Client: The target is a four helix bundle protein from the PVC group: MTSDTKQTGSQRPYDLVERTAQFGESVIRFAKTIPSSPVTASLIRQIVRAGTSVGANMCEANDAVSRKDFRNKMGICRKEASEVKHWLRMISTAEPTMADKARDIWQEANELNLIFAKSFHTAGRESSETDSPK

The starting minibinder is: SEEEELRAYRAQAYALSVLYSHGRRQRDEERGEPSNAPKYSDELVAEARRIMPAFREFKRALAAR

A model of the two together, with the target as the first chain:
């Protein structure tokens, strides 16, 4: 069932929040179609955790109260999207018949990862001394 | 101010989302394939294109402080 929330109706859309929520939903629907086995059980748990965490952290980024907070949450979104790509590769190995569906989700995960990475970097301070390793 | 920065960062993230999706959809259509990329109106795409240089100017101004 398609969602009407993709309409371009409002300015100031929380569209990235909605987009990442829909991504999490697509991961859940995908995970439900994976044959359960001793090999796939942990992979299914991992991809659901990572895929739904993207949206949860995007909500926090959207509600951030400082640049540092926003940047931190975008960084987490980036890492979770990257992790989803990894689990899709693992699932495709474990269940080759899932490869086409995995590719569709991979495309969106990859695009979200790029979006988050650019937003993370642009929210950073160039030459900042506060990033010193300790 | 922090509020101005946060609005700028959120706007840029949204603009990236719009532009990346628009580009992927166009590439899929050029290949004659269905696209799972979100679809945005021409008006929204144009707004996203304006946000990117405005954001670069904003960051340049911040760096000058």
């Amino acid at each position: 069932m398609t969602s009407d929330t993709k309409q371009t109706g409002s300015q100031r859309p929380y569209d990235l929040v909605e987009r990442t929520a829909q991504f999490g939903e697509s991961v859940i629907r995908f995970a439900k179609t994976i044959p359960s086995s001793p090999v796939t059980a942990s992979l299914i748990r991992q991809i659901v955790r990572a895929g739904t965490s993207v949206g949860a952290n995007m909500c926090e980024a959207n509600d951030a109260v400082s640049r540092k907070d926003f940047r931190n949450k975008m960084g987490i979104c980036r890492k979770e999207a990257s992790e989803v790509k990894h689990w899709l590769r693992m699932i495709s190995t474990a269940e080759p018949t899932m490869a086409d569906k995995a590719r569709d989700i991979w495309q969106e995960a990859n695009e979200l990862n790029l979006i988050f990475a650019k937003s993370f970097h642009t929210a950073g301070r160039e030459s900042s001394e506060t990033d010193s390793p300790k | 101010s922090e509020e101005e920065e946060l609005r700028a960062y959120r706007a840029q993230a949204y603009a990236l989302s719009v532009l990346y999706s628009h580009g992927r959809r166009q590439r899929d259509e050029e290949r004659g394939e269905p696209s799972n990329a979100p679809k945005y109106s021409d008006e929204l795409v144009a707004e996203a294109r304006r946000i990117m240089p405005a954001f670069r100017e904003f960051k340049r101004a911040l760096a000058a402080r």

Consultant: Every structure and binding effect here is computed, not measured.

Client: Binder Y14 and S17, in the first helix, rest on target D15 and hydrogen-bond to target R19, respectively. How would Y14→L + S17→E change the interaction?

Consultant: It would greatly weaken it, by prediction, leaving no reliable bound structure. Glutamate might seem to suit arginine, but could be too long here. With both changed together, neither can be singled out.

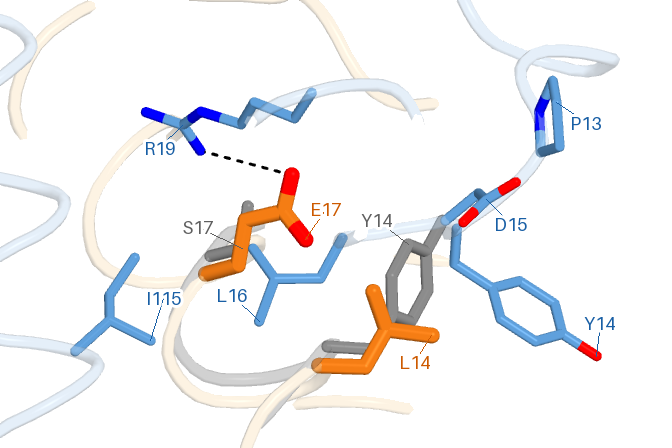
Y14→L + S17→E near target D15 and R19, with old side chains gray, new ones orange and target residues blue. The close-ups each come from a single predicted structure, whose polar contacts are dashed; the text goes by what most predictions agree on, which may be fewer bonds.

Client: Binder R24, further along that helix, forms salt bridges with target E108 and E111 but sits near the like-charged R19. Does R24→Y make a weaker binder?

Consultant: Yes, a far weaker one is predicted, with no trustworthy placement. Losing the salt bridges probably outweighs any relief from repulsion.

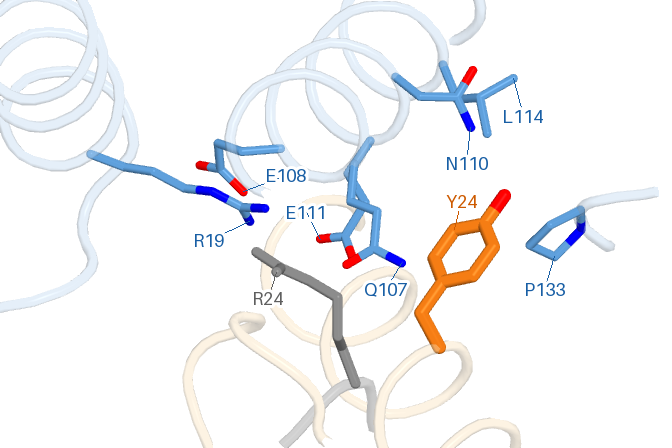
R24→Y beside target R19, E108 and E111.

Client: Say what S17→A + R24→A does, given that those side chains engage target R19 and the glutamates.

Consultant: It sharply loosens the modelled interaction, and the binding mode becomes uncertain. Alanine can supply neither the side-chain hydrogen bond nor the charge, though their separate costs are unknown.

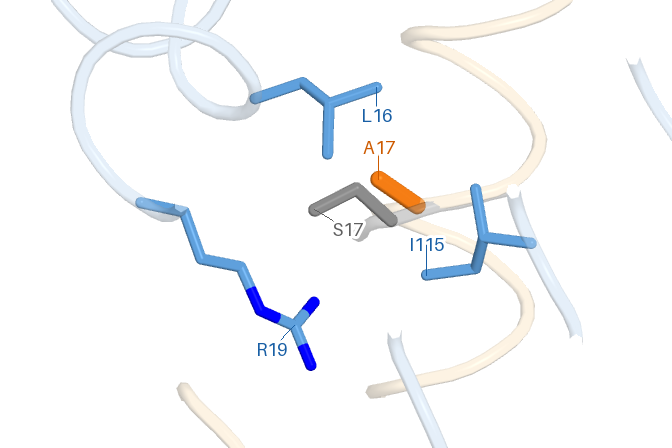
S17→A near target L16, R19 and I115.

Client: Binder R10, in the first helix, lies against target N62 and hydrogen-bonds to the backbone of N62 and A64. How would R10→A change things?

Consultant: It would weaken predicted binding, with no dependable arrangement emerging. Alanine is presumably too short, and its side chain has no donor for those backbone oxygens.

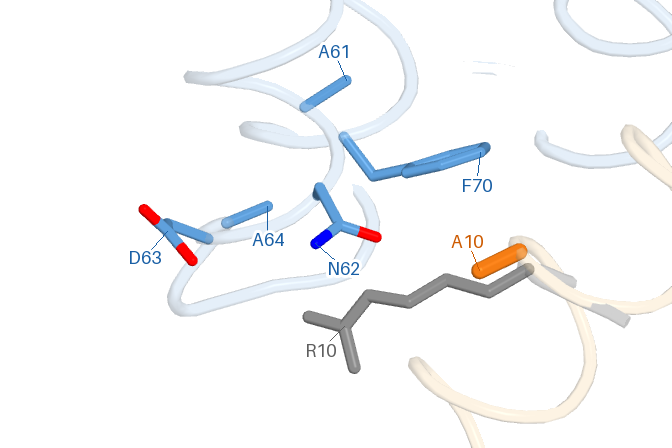
R10→A near target N62, A64 and F70.

Client: Binder Y20, in the same helix, lies across target E111, L114 and I115. I wonder whether Y20→Q weakens binding.

Consultant: Yes, weaker binding is expected. Glutamine hydrogen-bonds to target E111 and still touches I115, but leaves L114. Binder R10 gains contact with target F70, while binder Q12 stops packing against target T122. New hydrogen bonds apparently cannot replace the ring's broad nonpolar surface.

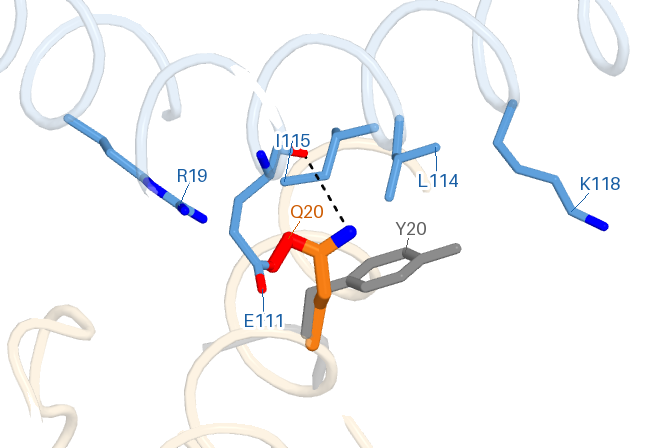
Y20→Q beside target E111, L114 and I115.

Client: Binder K59, in the second helix, hydrogen-bonds to the backbone of target T122. Say what K59→L does.

Consultant: It loosens the computed interaction. Leucine rests against target E126, but lacks the amine for that hydrogen bond, which likely explains the loss.

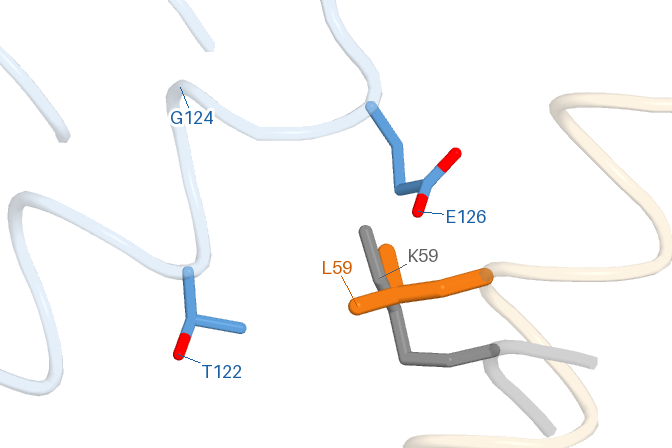
K59→L near target T122 and E126.

Client: Back at binder R24, partner of target E108 and E111, how would R24→T change the interaction?

Consultant: It would weaken it severely in the prediction, which finds no convincing fit. Threonine is polar but short and neutral, suggesting that reach and positive charge matter.

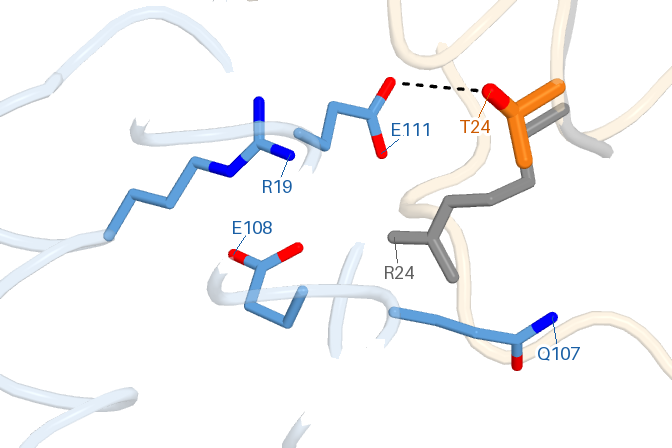
R24→T facing target E108 and E111.

Client: Binder S21, in the first helix, only grazes target R19 and E111. Does S21→G make a weaker binder?

Consultant: Not weaker; stronger, the prediction says, so this becomes the running best. The glycine backbone hydrogen-bonds to target E111, and binder R10 gains contact with target F70. Glycine usually costs helix stability, but removing the side chain may let E111 approach.

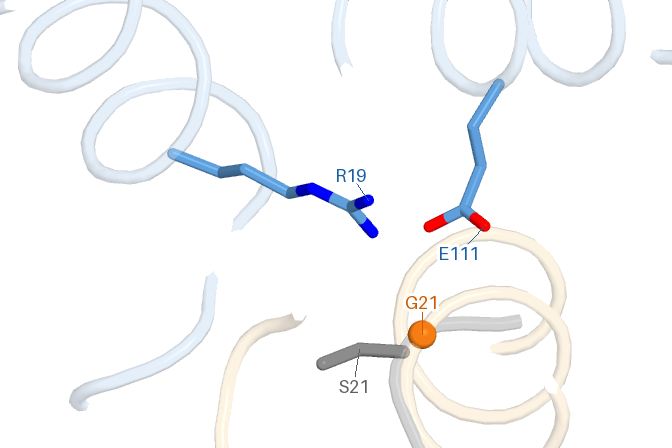
S21→G near target R19 and E111.

Client: Binder A13, in the first helix, lightly brushes target L16, F70, M74, I115 and S119. Binder K59 bonds to target T122 and now touches E126. Say what A13→D + K59→G does.

Consultant: It greatly loosens the predicted interaction, leaving the placement unresolved. Aspartate may bury a charge among mostly nonpolar residues, while glycine gives up the lysine's hydrogen bond. Either or both could be responsible.

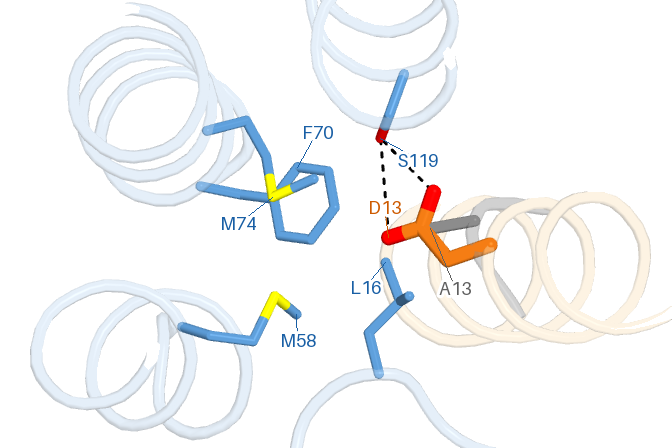
A13→D near target L16, F70 and M74.

Client: Binder K39, in the loop, has no lasting target contact. How would K39→T change the interaction?

Consultant: It likely wouldn't, by prediction. Threonine also stays clear, and although binder L16 gains contact with target S119, the running best stands.

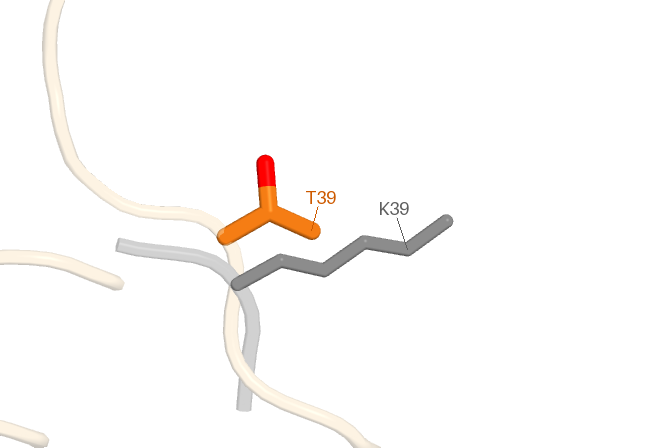
K39→T in close-up.

Client: With G21 present, binder R24 touches target Q107 as well as bridging to E108 and E111. Does R24→Y weaken this version?

Consultant: Yes, it is again predicted to be far weaker, without a credible bound structure. The backbone bond from G21 seemingly cannot substitute for the salt bridges.

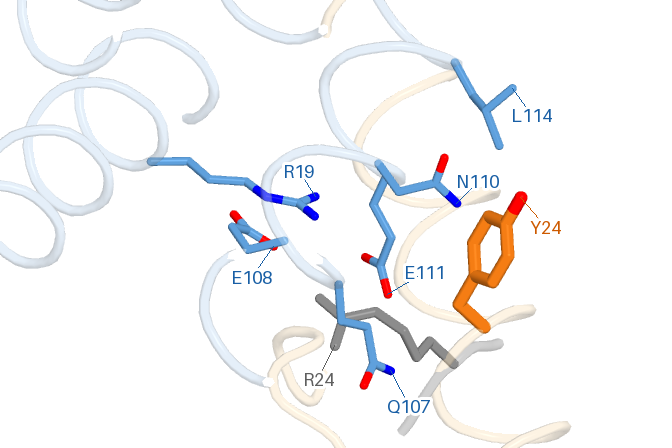
R24→Y beside target Q107, E108 and E111.

Client: Binder P38, in the loop, sits against target R19. Say what P38→E does.

Consultant: It loosens the modelled interaction drastically. Glutamate finds no stable partner and the binder shifts. Binder E5 gains a salt bridge to target R67, but the hydrogen bonds from binder G21 to target E111 and binder N36 to target D104 disappear. Proline's rigidity probably holds the loop in position.

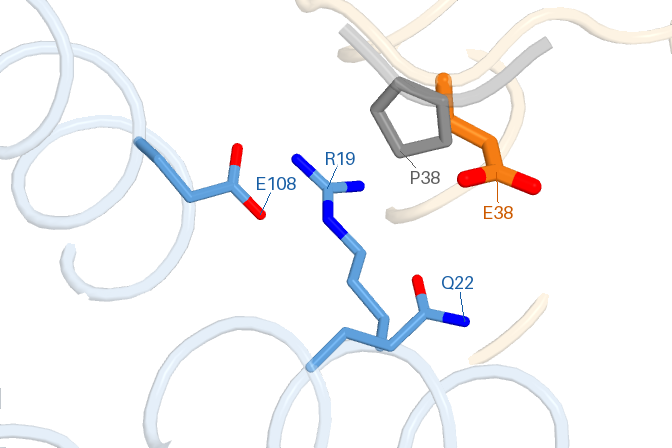
P38→E near target R19, Q22 and E108.

Client: R65, at the binder's tail, just skims target E129. How would R65→Y change the interaction?

Consultant: It would weaken it, as computed. Tyrosine makes no persistent contact, while binder K59 gains packing against target T122. These contacts don't explain the decline, though lost attraction to the acidic stretch could contribute.

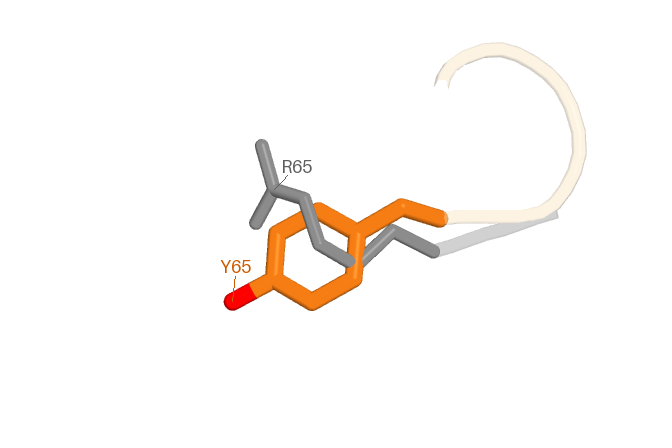
R65→Y in close-up.

Client: Binder L44, in the second helix, leans on target Y14. Could you tell me whether L44→E makes a weaker binder?

Consultant: Stronger, in fact, by prediction, and it joins G21 in the running best. Glutamate keeps no regular target contact, so the contacts leave the gain unexplained. Perhaps a polar residue suits this edge better.

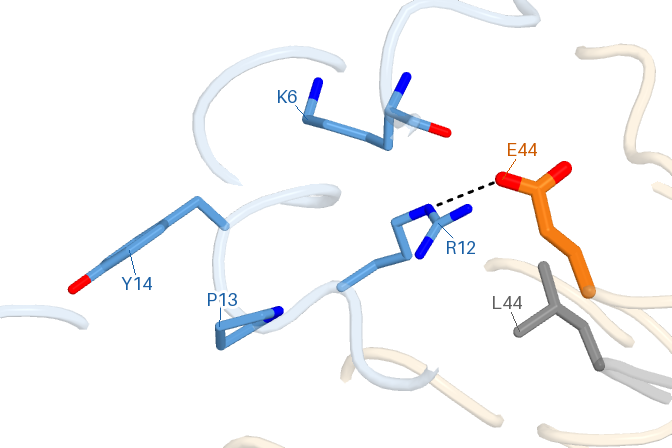
L44→E near target K6, R12 and Y14.

Client: Binder Y20 still covers target E111, L114 and I115. Say what Y20→D does.

Consultant: It loosens the predicted interaction considerably. Aspartate forms a salt bridge with target R19 and touches E111 and I115, but loses L114 and brings negative charge close to E111. That repulsion may explain why it costs more than glutamine did.

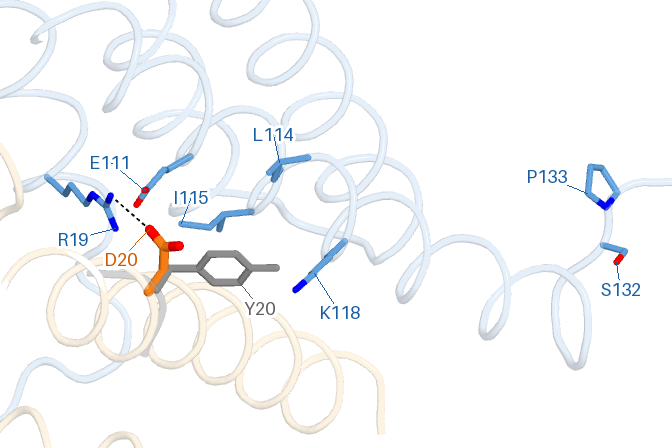
Y20→D beside target R19, E111 and I115.

Client: How would K39→G, at that binder loop position without steady contacts, change the interaction?

Consultant: No real change is expected, so lysine stays. Like threonine, glycine remains unengaged, suggesting this side chain matters little.

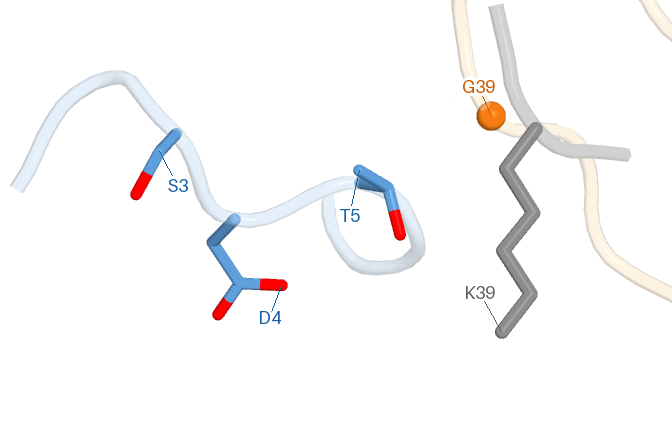
K39→G near target S3, D4 and T5.

Client: Binder A8, in the first helix, has no consistent target contact. Binder R10 bonds to the backbone of target N62 and A64 and touches F70. Does A8→P + R10→K weaken binding?

Consultant: No, it is predicted to strengthen it, and both enter the running best. Lysine keeps the N62 bond, drops the A64 bond and lies against N62 and F70. Proline stays off the target. Binder L6 trades target V65 for R67, and binder E2 leaves target S66. The helix end may settle differently, but neither change can be credited alone.

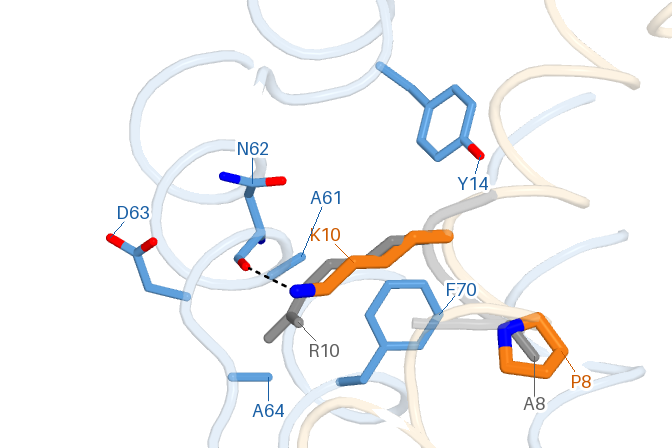
A8→P + R10→K near target N62, A64 and F70.

Client: Binder E30, late in the first helix, makes no sustained target contact. Say what E30→R does.

Consultant: Nothing notable; the modelled interaction holds, and the running best is unchanged. Arginine finds no partner either, so the charge reversal probably falls outside the interface.

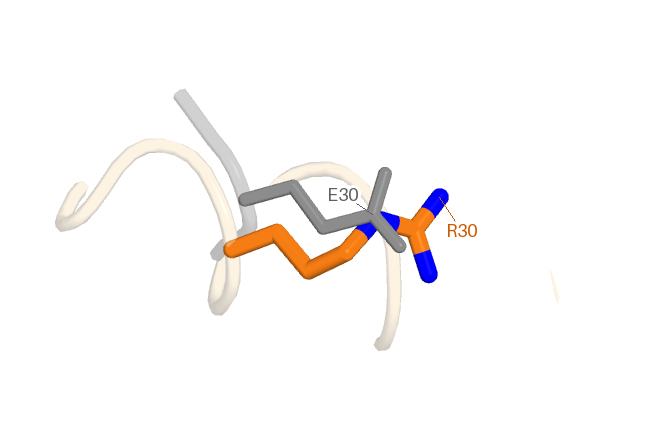
E30→R in close-up.

Client: Binder E2, at the start of that helix, now only brushes target V65. How would E2→D change the interaction?

Consultant: It likely wouldn't change predicted binding, so glutamate stays. Aspartate makes the same glancing contact, presumably too faint for length to matter.

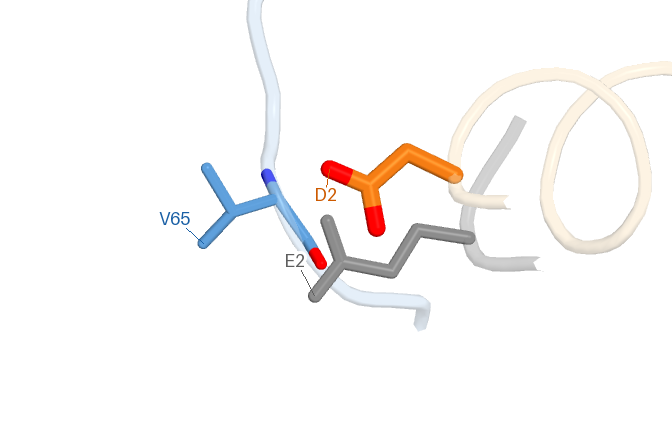
E2→D near target V65.

Client: Which design is best overall?

Consultant: The one carrying A8→P + R10→K + S21→G + L44→E, with a confidently modelled interface and far better predicted binding than the start: SEEEELRPYKAQAYALSVLYGHGRRQRDEERGEPSNAPKYSDEEVAEARRIMPAFREFKRALAAR

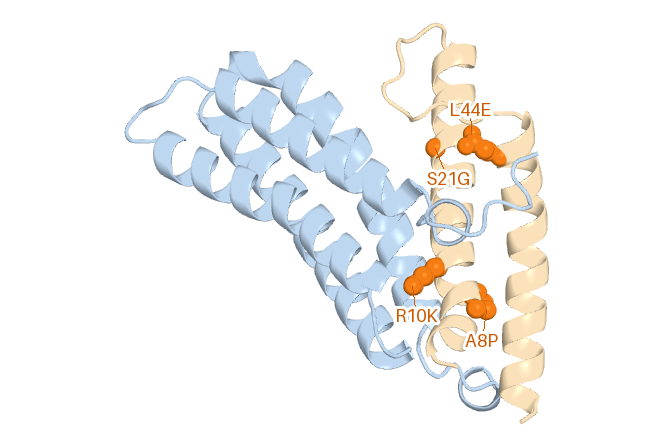
The final complex, target pale blue and binder pale orange, with side chains that differ from the start as orange spheres.

Client: What does this target want from a binder?

Consultant: The predictions favor a first helix with a long, positive side chain at binder 24 for target E108 and E111, an aromatic ring at 20 over target L114 and I115, and glycine at 21 to bring the backbone close. At binder 10 they favor a long hydrogen-bond donor reaching target N62, with lysine tested only alongside P8. Outside that helix, they favor binder P38 against target R19, K59 bonding to target T122, E44 and R65.

Binder L6, Y9, L16 and F55 add packing, and Q12, N36 and Y40 add hydrogen bonds, though none was varied. Binder A13, Y14 and S17 changed only in pairs, so keeping them is a precaution. Binder 2, 30 and 39 tolerate the substitutions tried.

The predictions argue against neutralizing binder 24, shortening 10 to alanine, removing the amine at 59, or putting acids at 20 or 38. A new hydrogen bond or salt bridge is not expected to pay if it sacrifices the packing already there.